# Mutating a minibinder against Rhizobiaceae thiamine diphosphokinase

The target was thiamine diphosphokinase from Rhizobiaceae.

Target sequence: MRMTHSTFTILLGGNLRVTDRLRETIAGSRFIAADSGMRHASALGVKPELWVGDFDSSDAALIAQFPQVARQAFPPAKNETDGEIATAEAIERGATRLILAGALGGERSDHALQHLFHAMSLAERDLDILLTSGDEEAVPLLPGTRTLDLPKGSLFSVIGFSDLEGLDIIGARYPLDNFSLPFGSSRTVSNVAEGRVEFHLRKGRAMILARPHDFTGA

Starting binder sequence: NNVNFFGMTDEEMRRAYERFLASLRAMIAQAAADVKRDDSEENRAMLRFLQSLYSSIARSFRQWRRESQ

Every structure and binding effect described here was predicted by computation, not measured.

## Arg59 to Asn

Changing the binder's Arg59 to Asn left predicted binding essentially unchanged. From helix 2, the arginine had hydrogen-bonded to the backbone of target Gly106 and rested against Glu107, whereas the shorter asparagine only grazed them. Those contacts apparently mattered little, and the starting design remained the current lead.

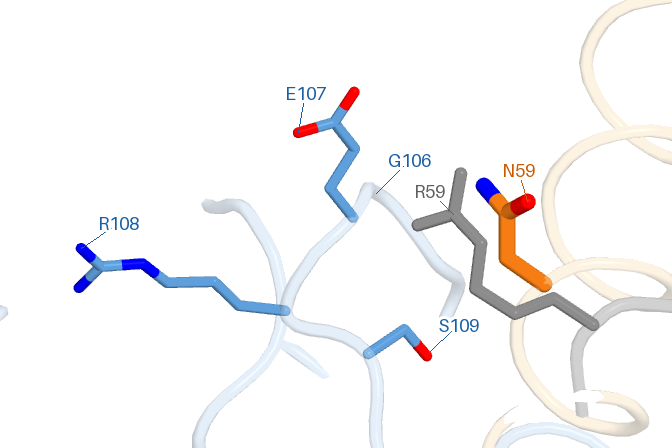
Arg59 to Asn, with the old side chain in gray, the new one in orange and target residues, including Gly106 and Glu107, in blue. The close-ups each come from a single predicted structure, whose polar contacts are dashed; some don't hold up in repeat predictions, and the text doesn't count them.

## Asn2 to Arg and Phe49 to Ile

The candidate combining Asn2 to Arg with Phe49 to Ile was predicted to bind far worse and was dropped. Asn2, in the binder's opening loop, had no stable contact, but Phe49 on helix 2 had lain against target Glu136, Leu155, Leu209, Ala210 and Arg211. Losing that ring seemed the likelier cause, although the mutations were not separated and the candidate could not be placed reliably on the target.

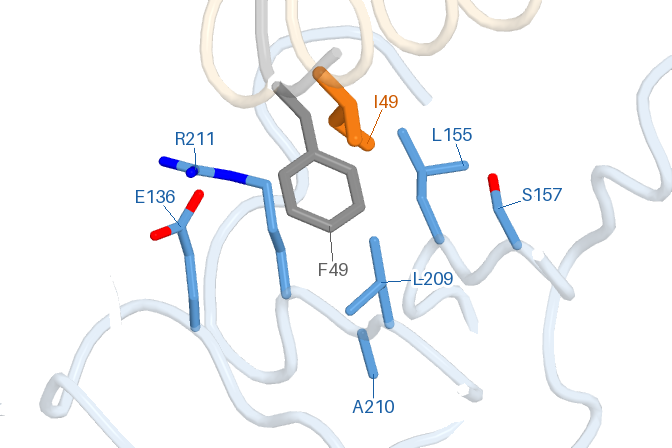
Phe49 to Ile, with target Glu136, Leu155, Leu209 and Arg211.

## Phe49 to Trp

Phe49 to Trp was predicted to strengthen binding, and this candidate became the current lead. Tryptophan kept the contacts with target Leu155, Leu209, Ala210 and Arg211, reached Phe156 and hydrogen-bonded to Glu136. A larger ring with an NH donor plausibly suited this hydrophobic patch with its acidic edge, even though binder Leu53 lost contact with target Leu209.

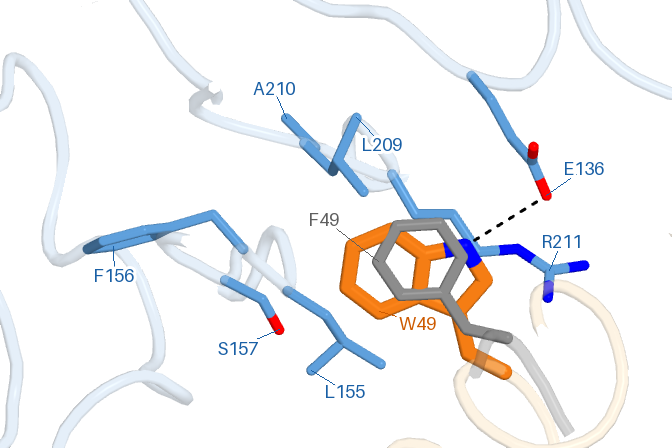
Phe49 to Trp, with target Glu136, Leu155, Phe156 and Leu209.

## Phe20 to Val and Trp49 to Val

Predicted binding fell sharply with Phe20 to Val plus Trp49 to Val, so neither was kept. Phe20 on helix 1 had nestled among target Leu113, Leu116, Ile159 and Phe161. No trustworthy bound arrangement emerged, but small valines probably underfilled both that patch and the tryptophan's site. Each mutation's share was unknown.

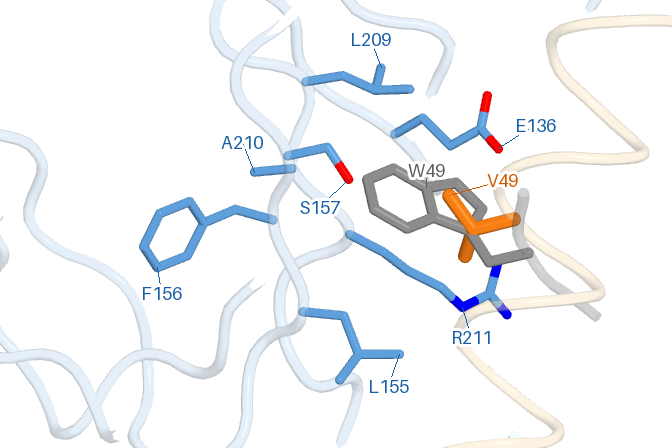
Trp49 to Val, with target Glu136, Leu155, Phe156 and Leu209.

## Phe6 to His

Phe6 to His made no appreciable difference to predicted binding and was not adopted. The loop phenylalanine had touched target Gln114, Phe117 and His118, while the more polar histidine only brushed Asn79 and Glu80. Binder Phe5 picked up target Thr81 and Gln114, which may have compensated.

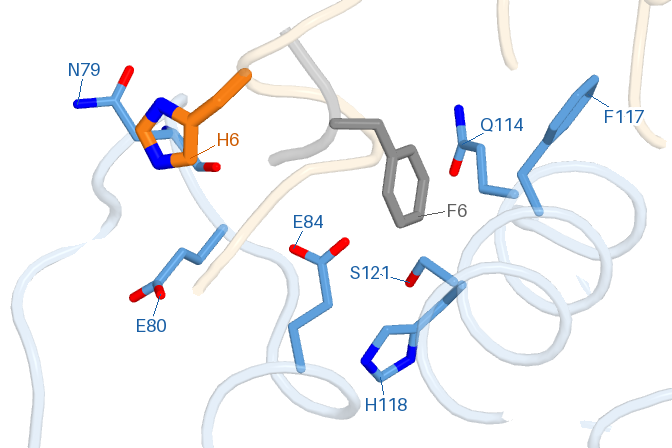
Phe6 to His, with target Asn79, Glu80, Phe117 and His118.

## Met8 to Tyr

With Met8 to Tyr, predicted binding held steady, and the current lead stayed. Either loop side chain leaned on target Phe117, suggesting that the ring offered little over methionine. Binder Met27 gained contact with target Ser157, and binder Ser60 hydrogen-bonded to the backbone of target Asp110, without evident benefit.

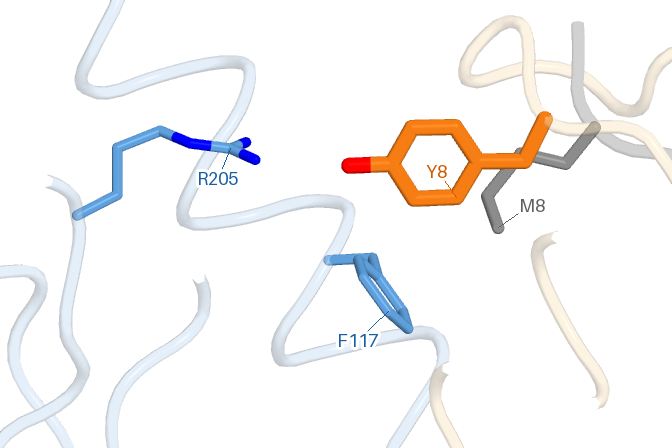
Met8 to Tyr, with target Phe117 and Arg205.

## Phe20 to Ile and Met46 to His

Together, Phe20 to Ile and Met46 to His were predicted to weaken binding and were discarded. Isoleucine kept target Leu113 and Phe161 and reached Phe183, but lost Leu116 and Ile159. On helix 2, histidine retained target Leu155 while giving up Ser190 and Asn191. The binder also shifted, and its Glu42 lost a salt bridge to target Arg173. Poorer fit at either position could have been responsible.

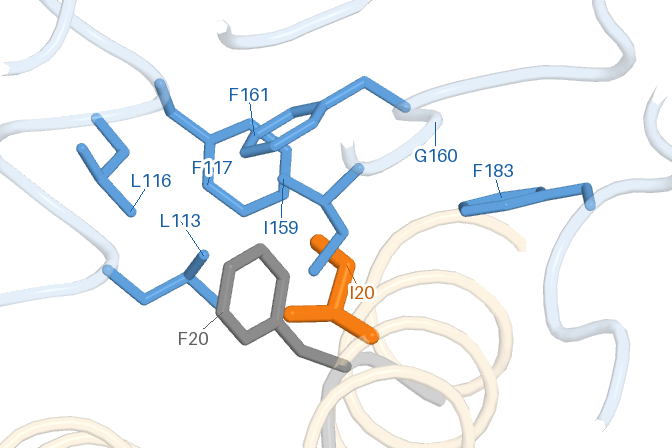
Phe20 to Ile, with target Leu113, Leu116, Ile159 and Phe161.

## Phe20 to Ala

Phe20 to Ala alone reduced predicted binding, so phenylalanine stayed. Alanine made no lasting contact where the ring had met target Leu113, Leu116, Ile159 and Phe161. This isolated position 20 and suggested that the hydrophobic patch needed more than a methyl group to cover it.

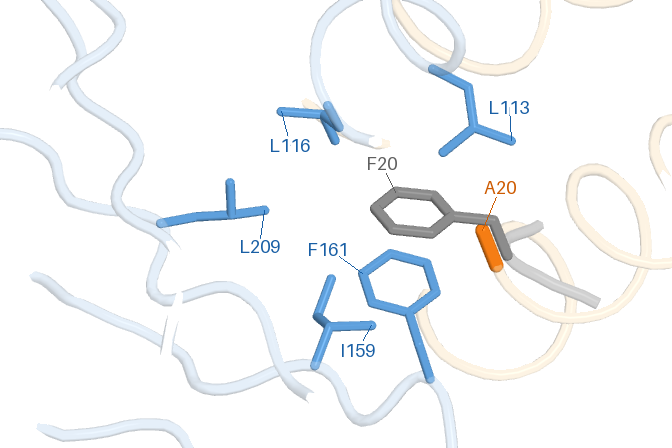
Phe20 to Ala, with target Leu113, Leu116, Ile159 and Phe161.

## Phe5 to Ser

The Phe5 to Ser candidate was predicted to bind better and became the current lead, retaining Trp49. The loop phenylalanine had pressed against target Glu80, Glu84 and His118; serine instead hydrogen-bonded to Glu84. A small hydroxyl group probably suited this acidic surface better than a greasy ring that hindered the carboxylates' access to water.

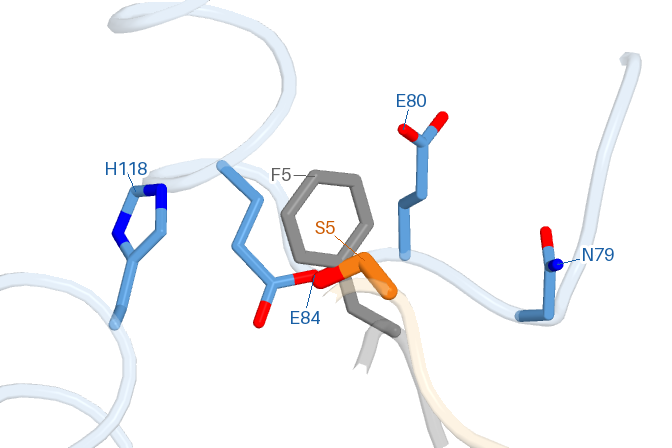
Phe5 to Ser, with target Glu80, Glu84 and His118.

## Met46 to Arg and Gln63 to Arg

Pairing Met46 to Arg with Gln63 to Arg lowered predicted binding, and both helix 2 mutations were left behind. Arg63 formed a salt bridge with target Asp110, which glutamine had only skimmed. Arg46, however, kept target Leu155 but lost Ser190 and Asn191, as histidine had. That repetition hinted that flexible, nonpolar methionine fitted best, though neither candidate isolated it.

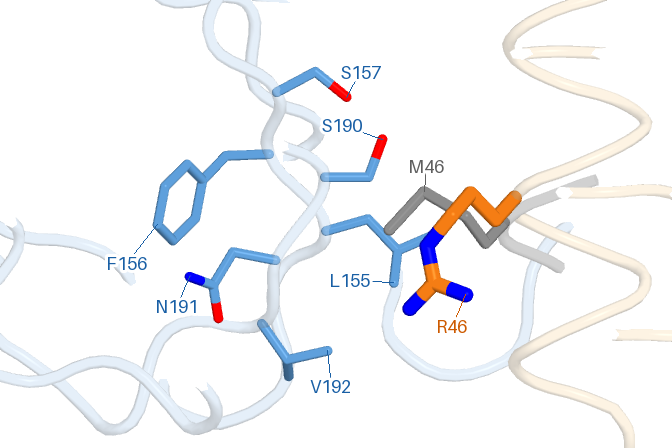
Met46 to Arg, with target Leu155, Ser190 and Asn191.

## Leu50 to His and Ser56 to Arg

Predicted binding improved with Leu50 to His and Ser56 to Arg, and both joined the current lead. The original helix 2 residues had made only glancing contacts. His50 now hydrogen-bonded to target Ser157, while the long Arg56 lay along target Gly105 and Gly106, hydrogen-bonded to the Leu104 backbone and formed a salt bridge with Glu136.

Binder Val3 and Ser5 also gained backbone hydrogen bonds to target Asn79. Better pairing of polar groups probably helped, but neither mutation could be credited alone.

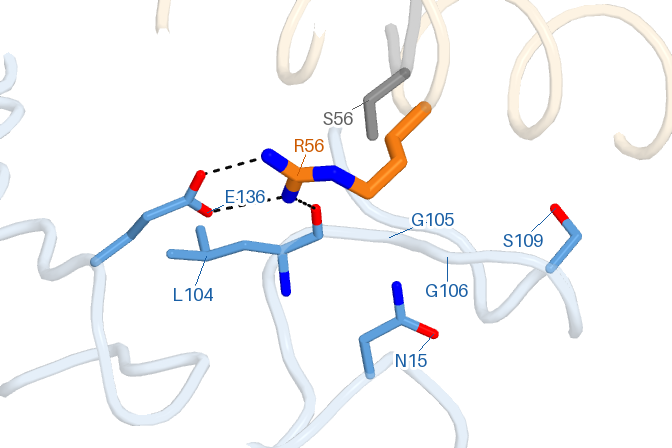
Ser56 to Arg, with target Leu104, Gly105, Gly106 and Glu136.

## Tyr17 to Leu

Tyr17 to Leu was neutral for predicted binding and was not carried forward. This helix 1 position kept target Leu113 but traded its contact with Gln114, including a hydrogen bond, for Phe117. New hydrophobic contacts, such as binder Leu24 with target Ile159, may have offset that loss and others in the opening loop.

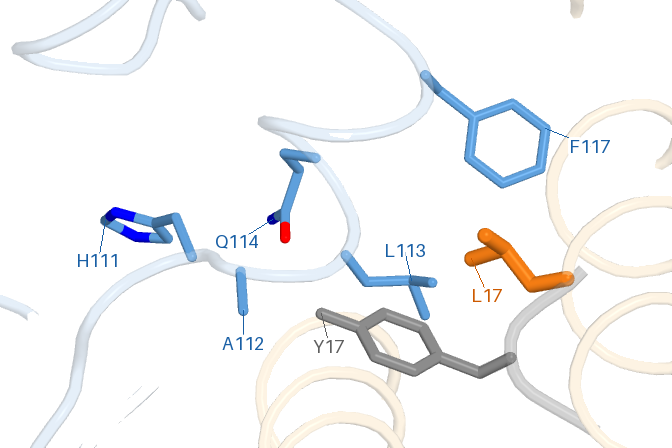
Tyr17 to Leu, with target Leu113, Gln114 and Phe117.

## Met8 to Tyr alongside Ser5, His50 and Arg56

In this background, Met8 to Tyr again left predicted binding about level, and methionine stayed. This time tyrosine left target Phe117 and only skirted Arg205. Binder Met13, Tyr17 and Phe20 gained contact with that same Phe117, possibly making up the difference.

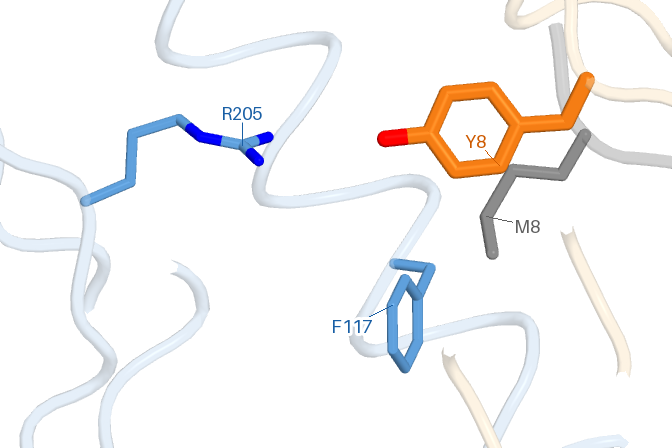
Met8 to Tyr, with target Phe117 and Arg205.

## Ser52 to Arg

The Ser52 to Arg candidate was predicted to bind about as well as the current lead and did not replace it. The helix 2 serine had no consistent partner, and arginine put a positive charge near target Arg211. Any repulsion was apparently too mild to matter.

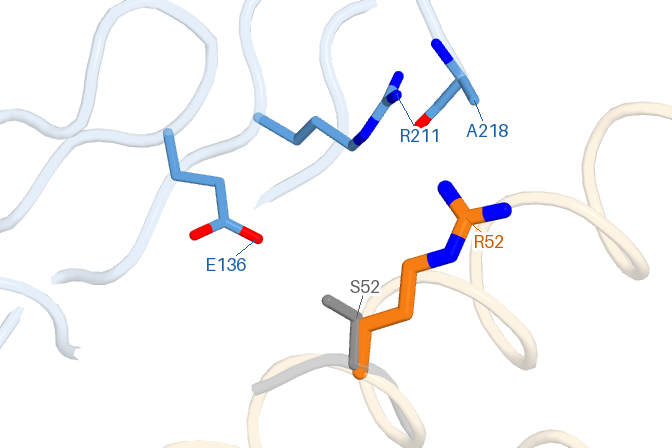
Ser52 to Arg, with target Glu136, Arg211 and Ala218.

## His50 to Tyr

Predicted binding was much the same after His50 to Tyr, so histidine was retained. Tyrosine preserved the hydrogen bond to target Ser157 and added one to Ser190. Either polar ring seemed adequate beside these hydroxyl groups.

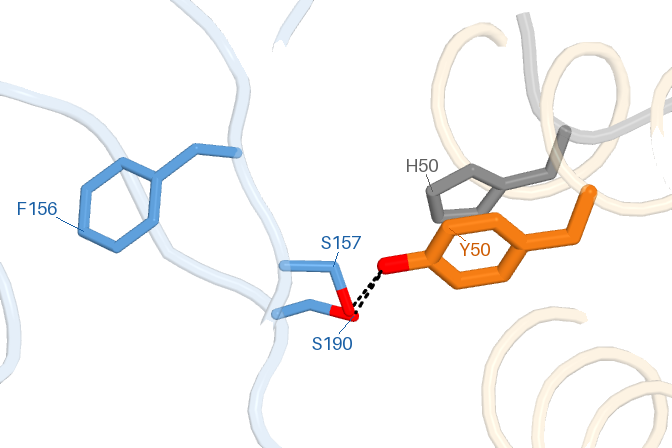
His50 to Tyr, with target Phe156, Ser157 and Ser190.

## Asn2 to His and Arg19 to Gly

Asn2 to His with Arg19 to Gly had little effect on predicted binding, and neither was kept. Position 2 lost its faint contact with target Lys78 and Asn79, while glycine on helix 1 scarcely reached target Phe183, where arginine had rested. Binder Tyr17 and Phe20 gained target Phe117, perhaps balancing the losses.

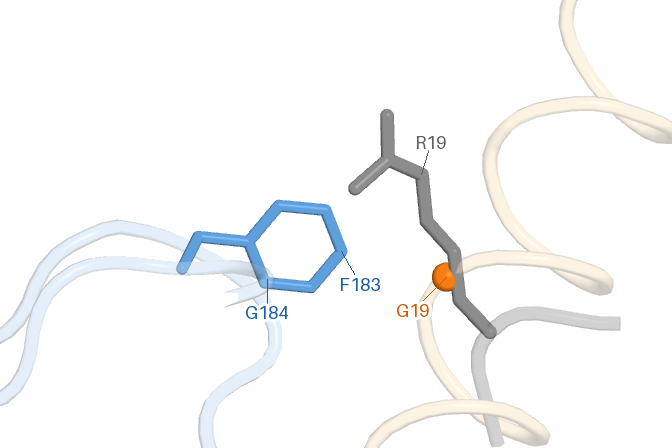
Arg19 to Gly, with target Phe183 and Gly184.

## Glu67 to Thr

Glu67 to Thr left predicted binding effectively unaltered, and the current lead stood. Near the end of helix 2, glutamate had hydrogen-bonded to target His111, whereas the shorter threonine found no regular partner. That bond seemed dispensable, perhaps because water could replace it.

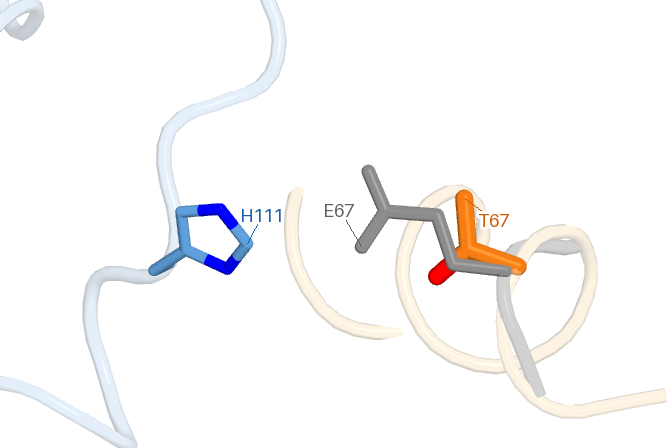
Glu67 to Thr, with target His111.

## The final design and what this target wants

The best design overall carried Phe5 to Ser, Phe49 to Trp, Leu50 to His and Ser56 to Arg. Its interface was modelled with confidence, and it was predicted to bind far better than the start.

Final binder sequence: NNVNSFGMTDEEMRRAYERFLASLRAMIAQAAADVKRDDSEENRAMLRWHQSLYSRIARSFRQWRRESQ

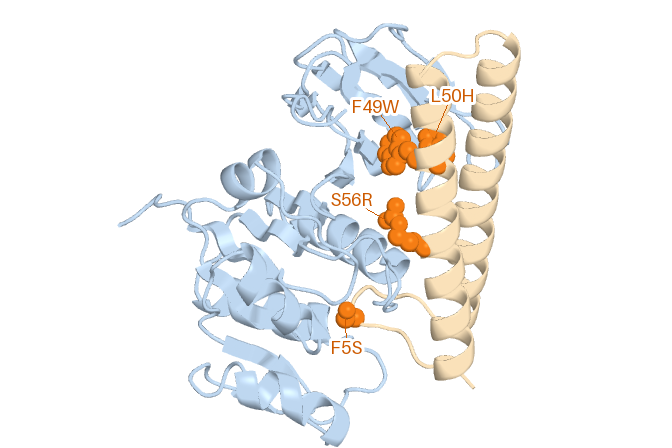
The final complex, with the target in pale blue, the binder in pale orange and side chains differing from the start as orange spheres.

The predictions favored large aromatic anchors on both binder helices: phenylalanine at 20 against the target's Leu113 and Phe161 patch, and tryptophan at 49 against target Leu155 and Leu209, with a hydrogen bond to Glu136. Around these, they favored a small hydrogen-bond donor at binder position 5 facing target Glu84 and, as a pair, a polar ring at 50 facing target Ser157 with arginine at 56 reaching target Glu136.

Binder positions 6, 8, 17, 19, 52, 59 and 67 tolerated the replacements tried, without gain. The predictions argued against stripping position 20 down to alanine or placing phenylalanine at 5. On the less direct evidence of paired mutations, they also disfavored valine or isoleucine at either anchor, and histidine or arginine in place of binder Met46.